The target is the Activator of Hsp90 ATPase homologue 1/2-like C-terminal domain-containing protein from Bacteroidota.

Target sequence: MIVTGDHLFTNTMKDFTKYYIIPAQPAEIYIALTNPATIQLWTGQKADMSTVPGSEFSLWNDSIAGRNIEFEDGKKIVQEWYFGDQEEESIVTIKLHPHKSGTSVELRHTNIPDSEFEDIVEGWDEVYFGSLLEFYDEE

Starting nanobody, numbered sequentially along the chain: QLQLVESGGGLVQAGGSMRLSCAASGTISRYYMGWHRQAPGKQRELVAKILGSSIYYDDSVKGRFTISRDNTKNTVYLQMNSLKVEDTAVYYCAAYTVGFISEPYWGQGTQVTVSS

The two are predicted to dock like this:
């Protein structure tokens, strides 16, 4: 990063961490996040996903895309999310913790480009985990 | 802001071949890249898209079109073989970033006209 005069040239990126309580068991949520047929059920949108490390994925009809890094069955998912031309990998880590009401889903998303941050945070709350919560709610 | 410039369009006889190029103003390795086309009076439609080693083709072009990318030149290509009159359209390059409500970056388009 180079600072010149009245302007700050920045590659600033932000991190986001949040816990979501979902009324389903960790194994159920793991399948919901990793099985493409199940993803399409709760998102209502086309998805391409596998549990092969290094495989590329897309969600919400290619609105979300990236690369899978690591999986621990029923426990952890690690992905790089693609934000285009950036120096640092943007890493999503989802950990699934048993909870008396189902699962406490721990989301950590690092190196979100500043220009995308508000959209991504709102999307996590309202689109991603909002849809997943709706899927497991009684309606 | 990523900018995309298509080239290689023009007039071609049915059964012929044409290669489109899309030059990007920056690194494309973390973009989902695609080609779309829009015929007069029709909606823009996805033709092909590429993300790393994952490639998709619309059924109407499968076996005839090939998408590829050269990340070192920041360029994506569409090789079009066995062209048909119905392939006539403006072809647009697209780059997608992650975004729950984001629009892709679009090029200005290049006209492909296939004459019988």
């Amino acid at each position: 990063m180079i600072v010149t005069g009245d302007h700050l040239f920045t590659n600033t990126m932000k991190d986001f961490t949040k816990y979501y309580i979902i009324p389903a068991q960790p194994a159920e949520i793991y399948i919901a996040l990793t099985n493409p047929a199940t993803i399409q059920l709760w998102t209502g949108q086309k998805a391409d996903m596998s549990t092969v490390p290094g495989s590329e994925f897309s969600l919400w009809n290619d609105s979300i895309a990236g690369r899978n890094i690591e999986f621990e069955d029923g426990k952890k998912i690690v992905q790089e999310w693609y934000f285009g031309d950036q120096e640092e990998e943007s890493i999503v880590t989802i950990k699934l913790h048993p909870h008396k009401s189902g699962t406490s889903v721990e989301l950590r998303h690092t190196n979100i480009p500043d220009s995308e941050f508000e959209d991504i945070v709102e999307g996590w709350d309202e689109v991603y985990f909002g849809s997943l919560l709706e899927f497991y709610d009684e309606e | 802001q990523l900018q995309l410039v298509e080239s290689g369009g023009g007039l071609v006889q049915a059964g012929g071949s044409m290669r489109l190029s899309c030059a990007a103003s920056g690194t494309i390795s973390r973009y989902y890249m695609g080609w779309h086309r829009q015929a007069p009076g029709k909606q823009r439609e996805l033709v092909a898209k590429i993300l790393g080693s994952s490639i998709y083709y619309d059924d109407s072009v499968k076996g005839r079109f090939t998408i590829s990318r050269d990340n070192t030149k920041n360029t994506v290509y569409l090789q079009m073989n066995s062209l048909k009159v119905e392939d006539t359209a403006v072809y647009y390059c697209a780059a997608y970033t992650v975004g729950f409500i984001s629009e892709p970056y679009w090029g200005q388009g290049t006209q492909v006209t296939v004459s019988s």

All structures and outcomes here are computed predictions, untested by experiment.

What happens with phenylalanine in place of Leu51, in the binder's CDR2 loop?

Result: The candidate underperforms the starting design in silico. Leucine rests against the target's Glu56 and Tyr82. A larger, rigid ring may fit poorly there, but the candidate cannot be placed reliably on the target, so this is an inference.

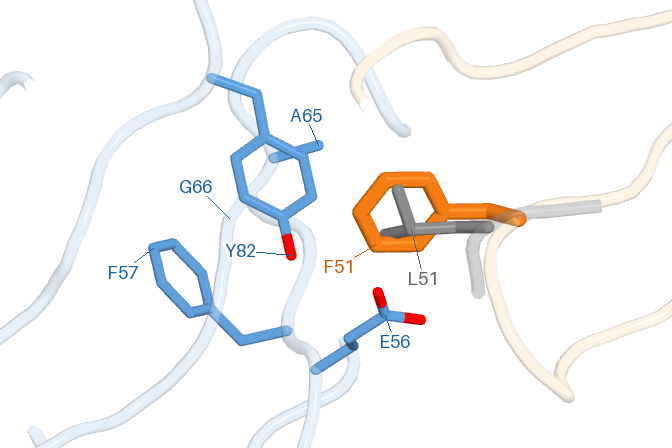
Phenylalanine in place of Leu51 near target Glu56 and Tyr82, with the old side chain gray, the new one orange and target residues blue. The close-ups each come from a single predicted structure, whose polar contacts are dashed; a bond that most other predictions lack is treated as absent in the text.

How does histidine fare in place of Ser102, in CDR3?

Result: Predicted binding is about the same, and the starting design stays. Serine only grazes the target's Asp119, whereas histidine lies against target Glu116 and hydrogen-bonds to it. Binder Ile101 gains contact with Asp119, but binder Phe100 loses its backbone hydrogen bond to that residue, so gains and losses may cancel.

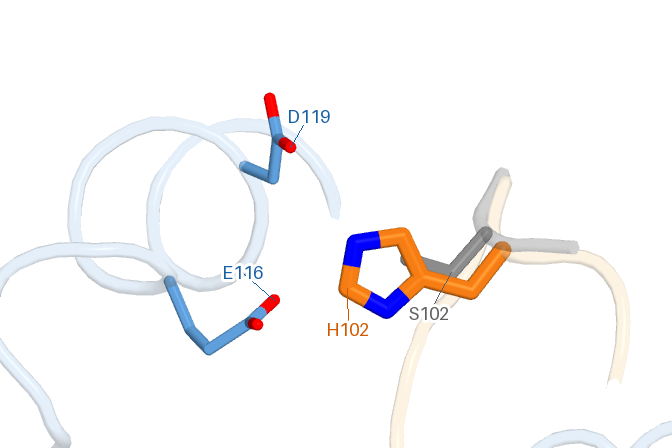
Histidine in place of Ser102, with target Glu116 and Asp119.

What about methionine in place of Gly99, also in CDR3?

Result: Predicted binding is much weaker. Glycine makes a backbone-to-backbone hydrogen bond with the target's Ser63, and the methionine candidate has no dependable modelled position. Such a close approach of two backbones may leave little room for a large side chain.

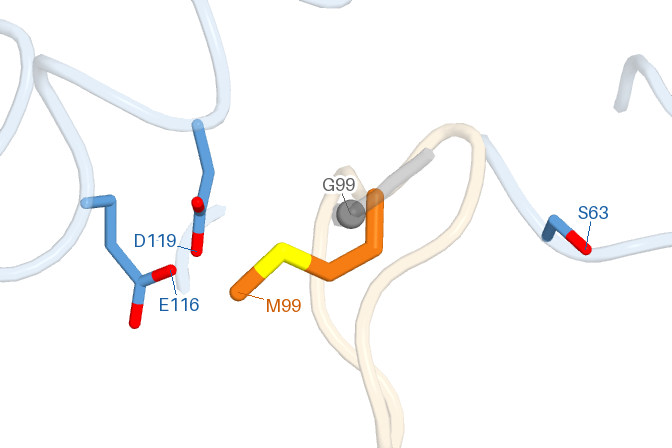
Methionine in place of Gly99, with target Ser63, Glu116 and Asp119.

In CDR1, what does threonine do in place of Arg30?

Result: The substitution is expected to hurt. Arginine forms a salt bridge with the target's Glu80, leans on its Tyr82 and Gly84, and hydrogen-bonds to the backbone of Gly84 and Gln86. The new contacts are uncertain, but short, neutral threonine cannot supply that salt bridge, which may explain the loss.

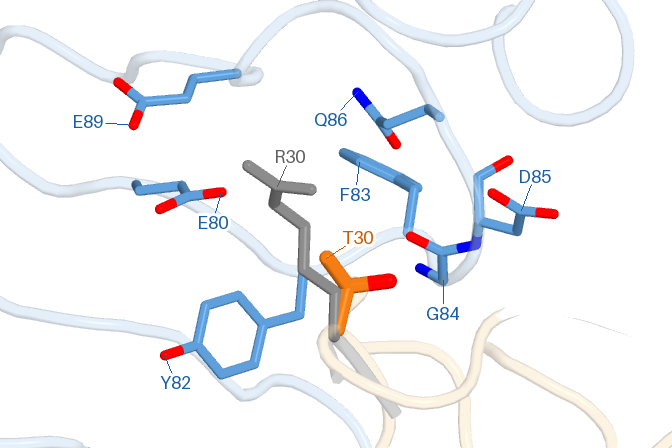
Threonine in place of Arg30, laid onto the earlier design's pose near target Glu80, Tyr82 and Gly84.

Back in CDR3, what follows from arginine in place of Phe100?

Result: This candidate underperforms by a wide margin in silico. Phenylalanine sits in a hydrophobic pocket formed by the target's Trp60, Ile64, Trp81, Ile120, Gly123, Val127 and Tyr128. No reliable complex emerges with arginine, plausibly because burying a charge among these residues is costly.

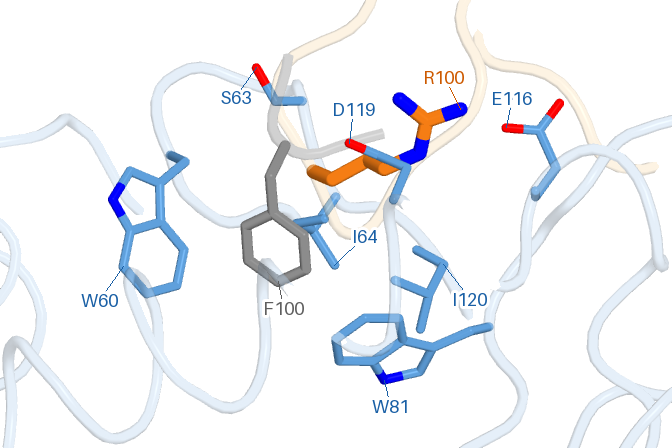
Arginine in place of Phe100, laid onto the earlier design's pose near target Trp60, Ile64 and Trp81.

What if asparagine in place of Leu51, in CDR2, accompanies tyrosine in place of Gly99, in CDR3?

Result: Predicted binding is weaker than for the starting design. The pair alters both the leucine that meets target Glu56 and Tyr82 and the glycine that bonds to target Ser63. With the candidate's placement uncertain and two substitutions made at once, neither can be assigned the loss.

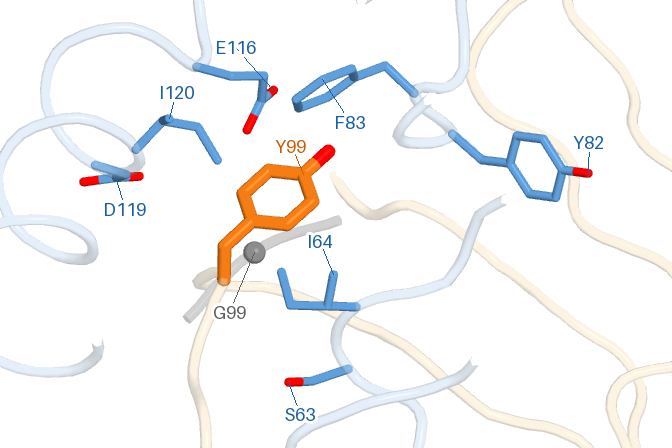
Tyrosine in place of Gly99, with target Ser63, Ile64 and Asp119.

How does the binder respond to tryptophan in place of Phe100?

Result: It far outperforms the starting design in silico and becomes the best design so far. Tryptophan touches the same pocket residues and keeps the backbone hydrogen bond to target Asp119, so its larger ring system probably fills the space more fully. Elsewhere, binder Arg30 gains a salt bridge with target Glu89, and binder Val98 reaches target Ala65. Trp100 is carried forward.

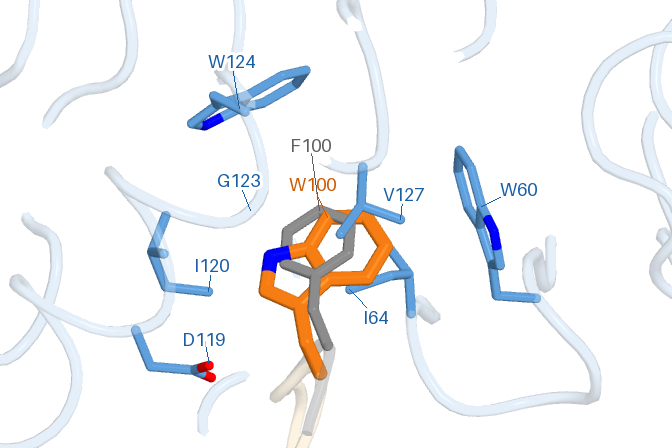
Tryptophan in place of Phe100, with target Trp60, Ile64, Ile120 and Val127.

With Trp100 present, what does asparagine alone do in place of Leu51?

Result: Predicted binding is much weaker than for the best design so far. Leucine's packing against target Glu56 and Tyr82 gives way to a hydrogen bond with the backbone of target Phe57, and binder Trp100 loses touch with target Tyr128. The polar bond apparently cannot replace a well-fitted nonpolar side chain.

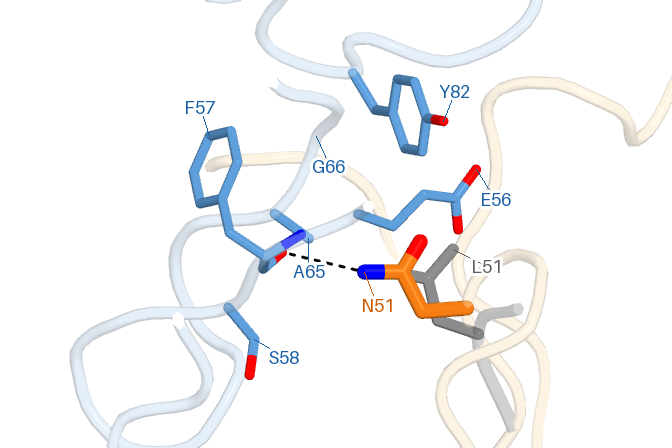
Asparagine in place of Leu51, with target Glu56, Phe57 and Tyr82.

Next door in CDR2, what comes of tyrosine in place of Gly52?

Result: It is expected to hurt. Glycine's backbone hydrogen-bonds to the target's Glu56, while tyrosine lies against Glu56 and Tyr82 without that bond. Glycine permits backbone shapes that other residues adopt less easily, which may matter more here than added surface.

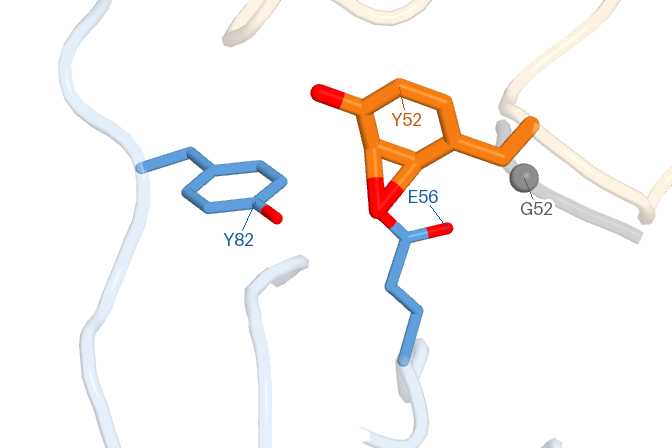
Tyrosine in place of Gly52, with target Glu56 and Tyr82.

What is the effect of leucine in place of Val98, in CDR3?

Result: The candidate falls far below the best design so far in silico. Valine nestles among target Ile64, Ala65, Trp81, Tyr82 and Phe83, its backbone hydrogen-bonded to that of Tyr82. Leucine retains only the packing with Ile64 and Tyr82. Binder Arg30 also loses its bridge to target Glu89, and binder Trp100 its bond to target Asp119, suggesting that the longer side chain unsettles the wider interface.

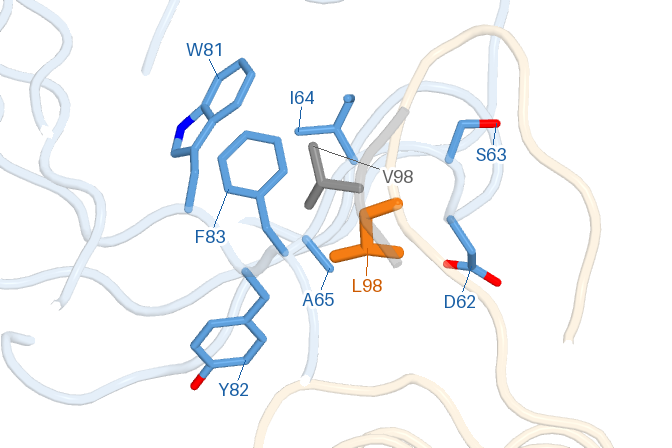
Leucine in place of Val98, with target Ile64, Trp81, Tyr82 and Phe83.

And glycine in place of Trp100?

Result: This substitution is expected to hurt greatly. Glycine has no side chain to offer the hydrophobic pocket that tryptophan occupies. The complex cannot be modelled with confidence, consistent with the loss of a central anchor.

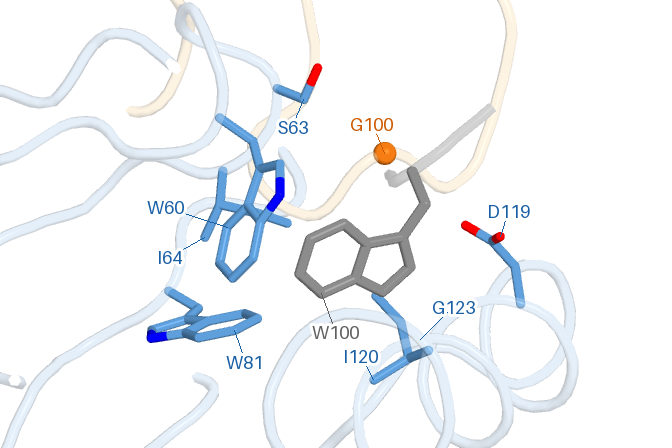
Glycine in place of Trp100, laid onto the earlier design's pose near target Trp60, Trp81 and Ile120.

What happens in CDR1 with lysine in place of both Thr27 and Arg30?

Result: Predicted binding is stronger, and both substitutions join the best design so far. Lys27 settles against target Asp85, which threonine only brushes. Lys30 preserves arginine's salt bridges to target Glu80 and Glu89, its packing and its backbone bond to target Gly84, though the bond to target Gln86 disappears. Another positive charge near this acidic loop may help, but neither substitution is tested alone.

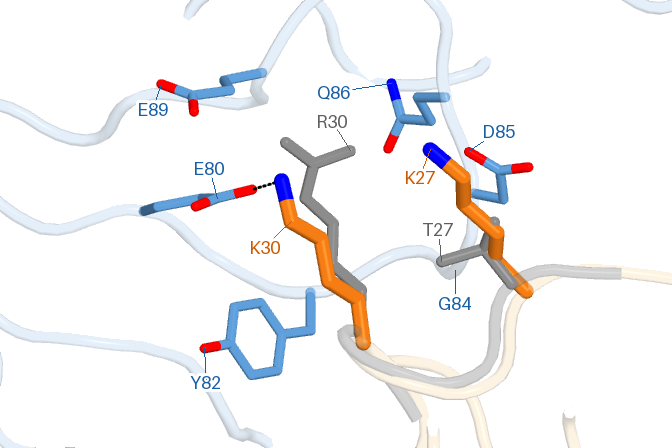
Lysine in place of Thr27 and Arg30, with target Glu80, Asp85 and Glu89.

How does methionine do in place of Ser54, in CDR2?

Result: The candidate outperforms the best design so far in silico and replaces it. Serine scarcely reaches target Asp48, while methionine lies along Asp48, Glu56 and Phe57. The long, flexible side chain seems to add enough packing to outweigh a lost hydrogen bond between binder Tyr32 and target Asp62.

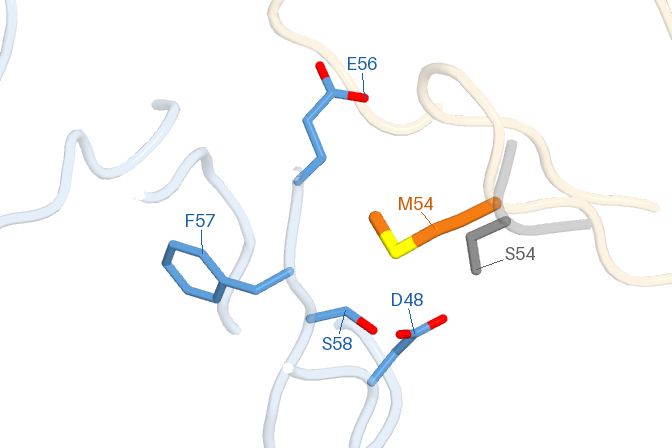
Methionine in place of Ser54, with target Asp48, Glu56 and Phe57.

What of aspartate in place of Lys30, together with threonine in place of Tyr31, in CDR1?

Result: Predicted binding is far weaker. Lys30 pairs with target Glu80 and Glu89, and Tyr31 covers target Gly84. Aspartate would likely repel those glutamates, and threonine offers less surface, but the new arrangement is uncertain and the two effects cannot be separated.

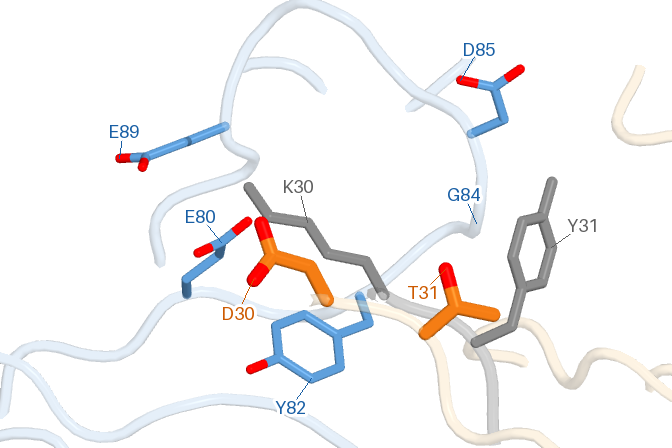
Aspartate in place of Lys30 and threonine in place of Tyr31, with target Glu80, Gly84 and Glu89.

With both lysines and Met54 present, how does phenylalanine fare in place of Trp100?

Result: It underperforms in silico, so tryptophan stays. Phenylalanine keeps most of the pocket contacts, but here it loses target Tyr128 and the backbone hydrogen bond to target Asp119. This again suggests that the larger ring fits better.

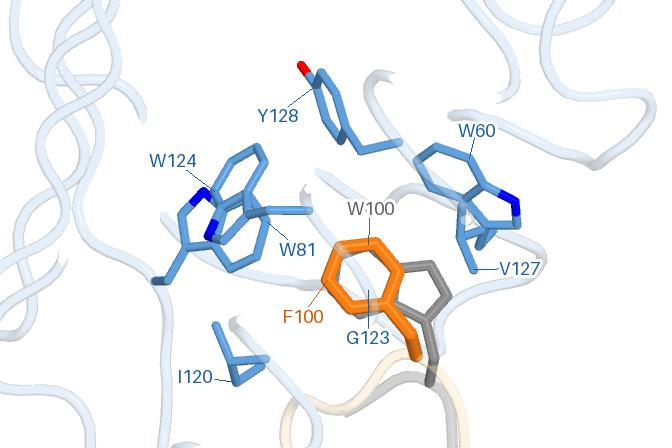
Phenylalanine in place of Trp100, with target Trp60, Trp81, Val127 and Tyr128.

The best design overall carries Lys27, Lys30, Met54 and Trp100. It far outperforms the starting design in silico, and its interface is modelled with confidence.

Its sequence: QLQLVESGGGLVQAGGSMRLSCAASGKISKYYMGWHRQAPGKQRELVAKILGSMIYYDDSVKGRFTISRDNTKNTVYLQMNSLKVEDTAVYYCAAYTVGWISEPYWGQGTQVTVSS

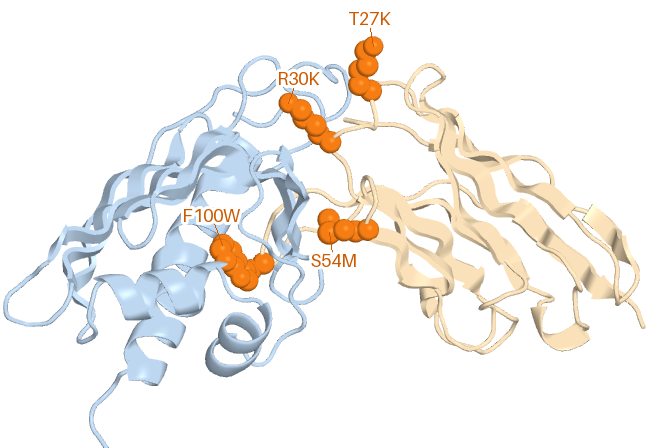
The whole final complex, with the target pale blue, the binder pale orange and side chains that differ from the start as orange spheres.

What, then, does this target want from a binder? Above all, the predictions favor a closely fitted CDR3: tryptophan at position 100 for the hydrophobic pocket, glycine at 99 against the backbone of target Ser63, and compact valine at 98 beside target Tyr82. In CDR1 they favor a long, positive side chain at 30 facing target Glu80 and Glu89, with lysines at 27 and 30 supported as a pair. In CDR2 they favor leucine at 51, glycine at 52 and methionine at 54, around target Glu56. Binder Lys49 also forms a salt bridge with target Asp62, though no candidate tests its value.

The predictions argue against putting a positive charge in the pocket or leaving it empty, enlarging binder positions 52, 98 or 99, removing the positive charge at 30, and exchanging Leu51 for an aromatic or small polar residue.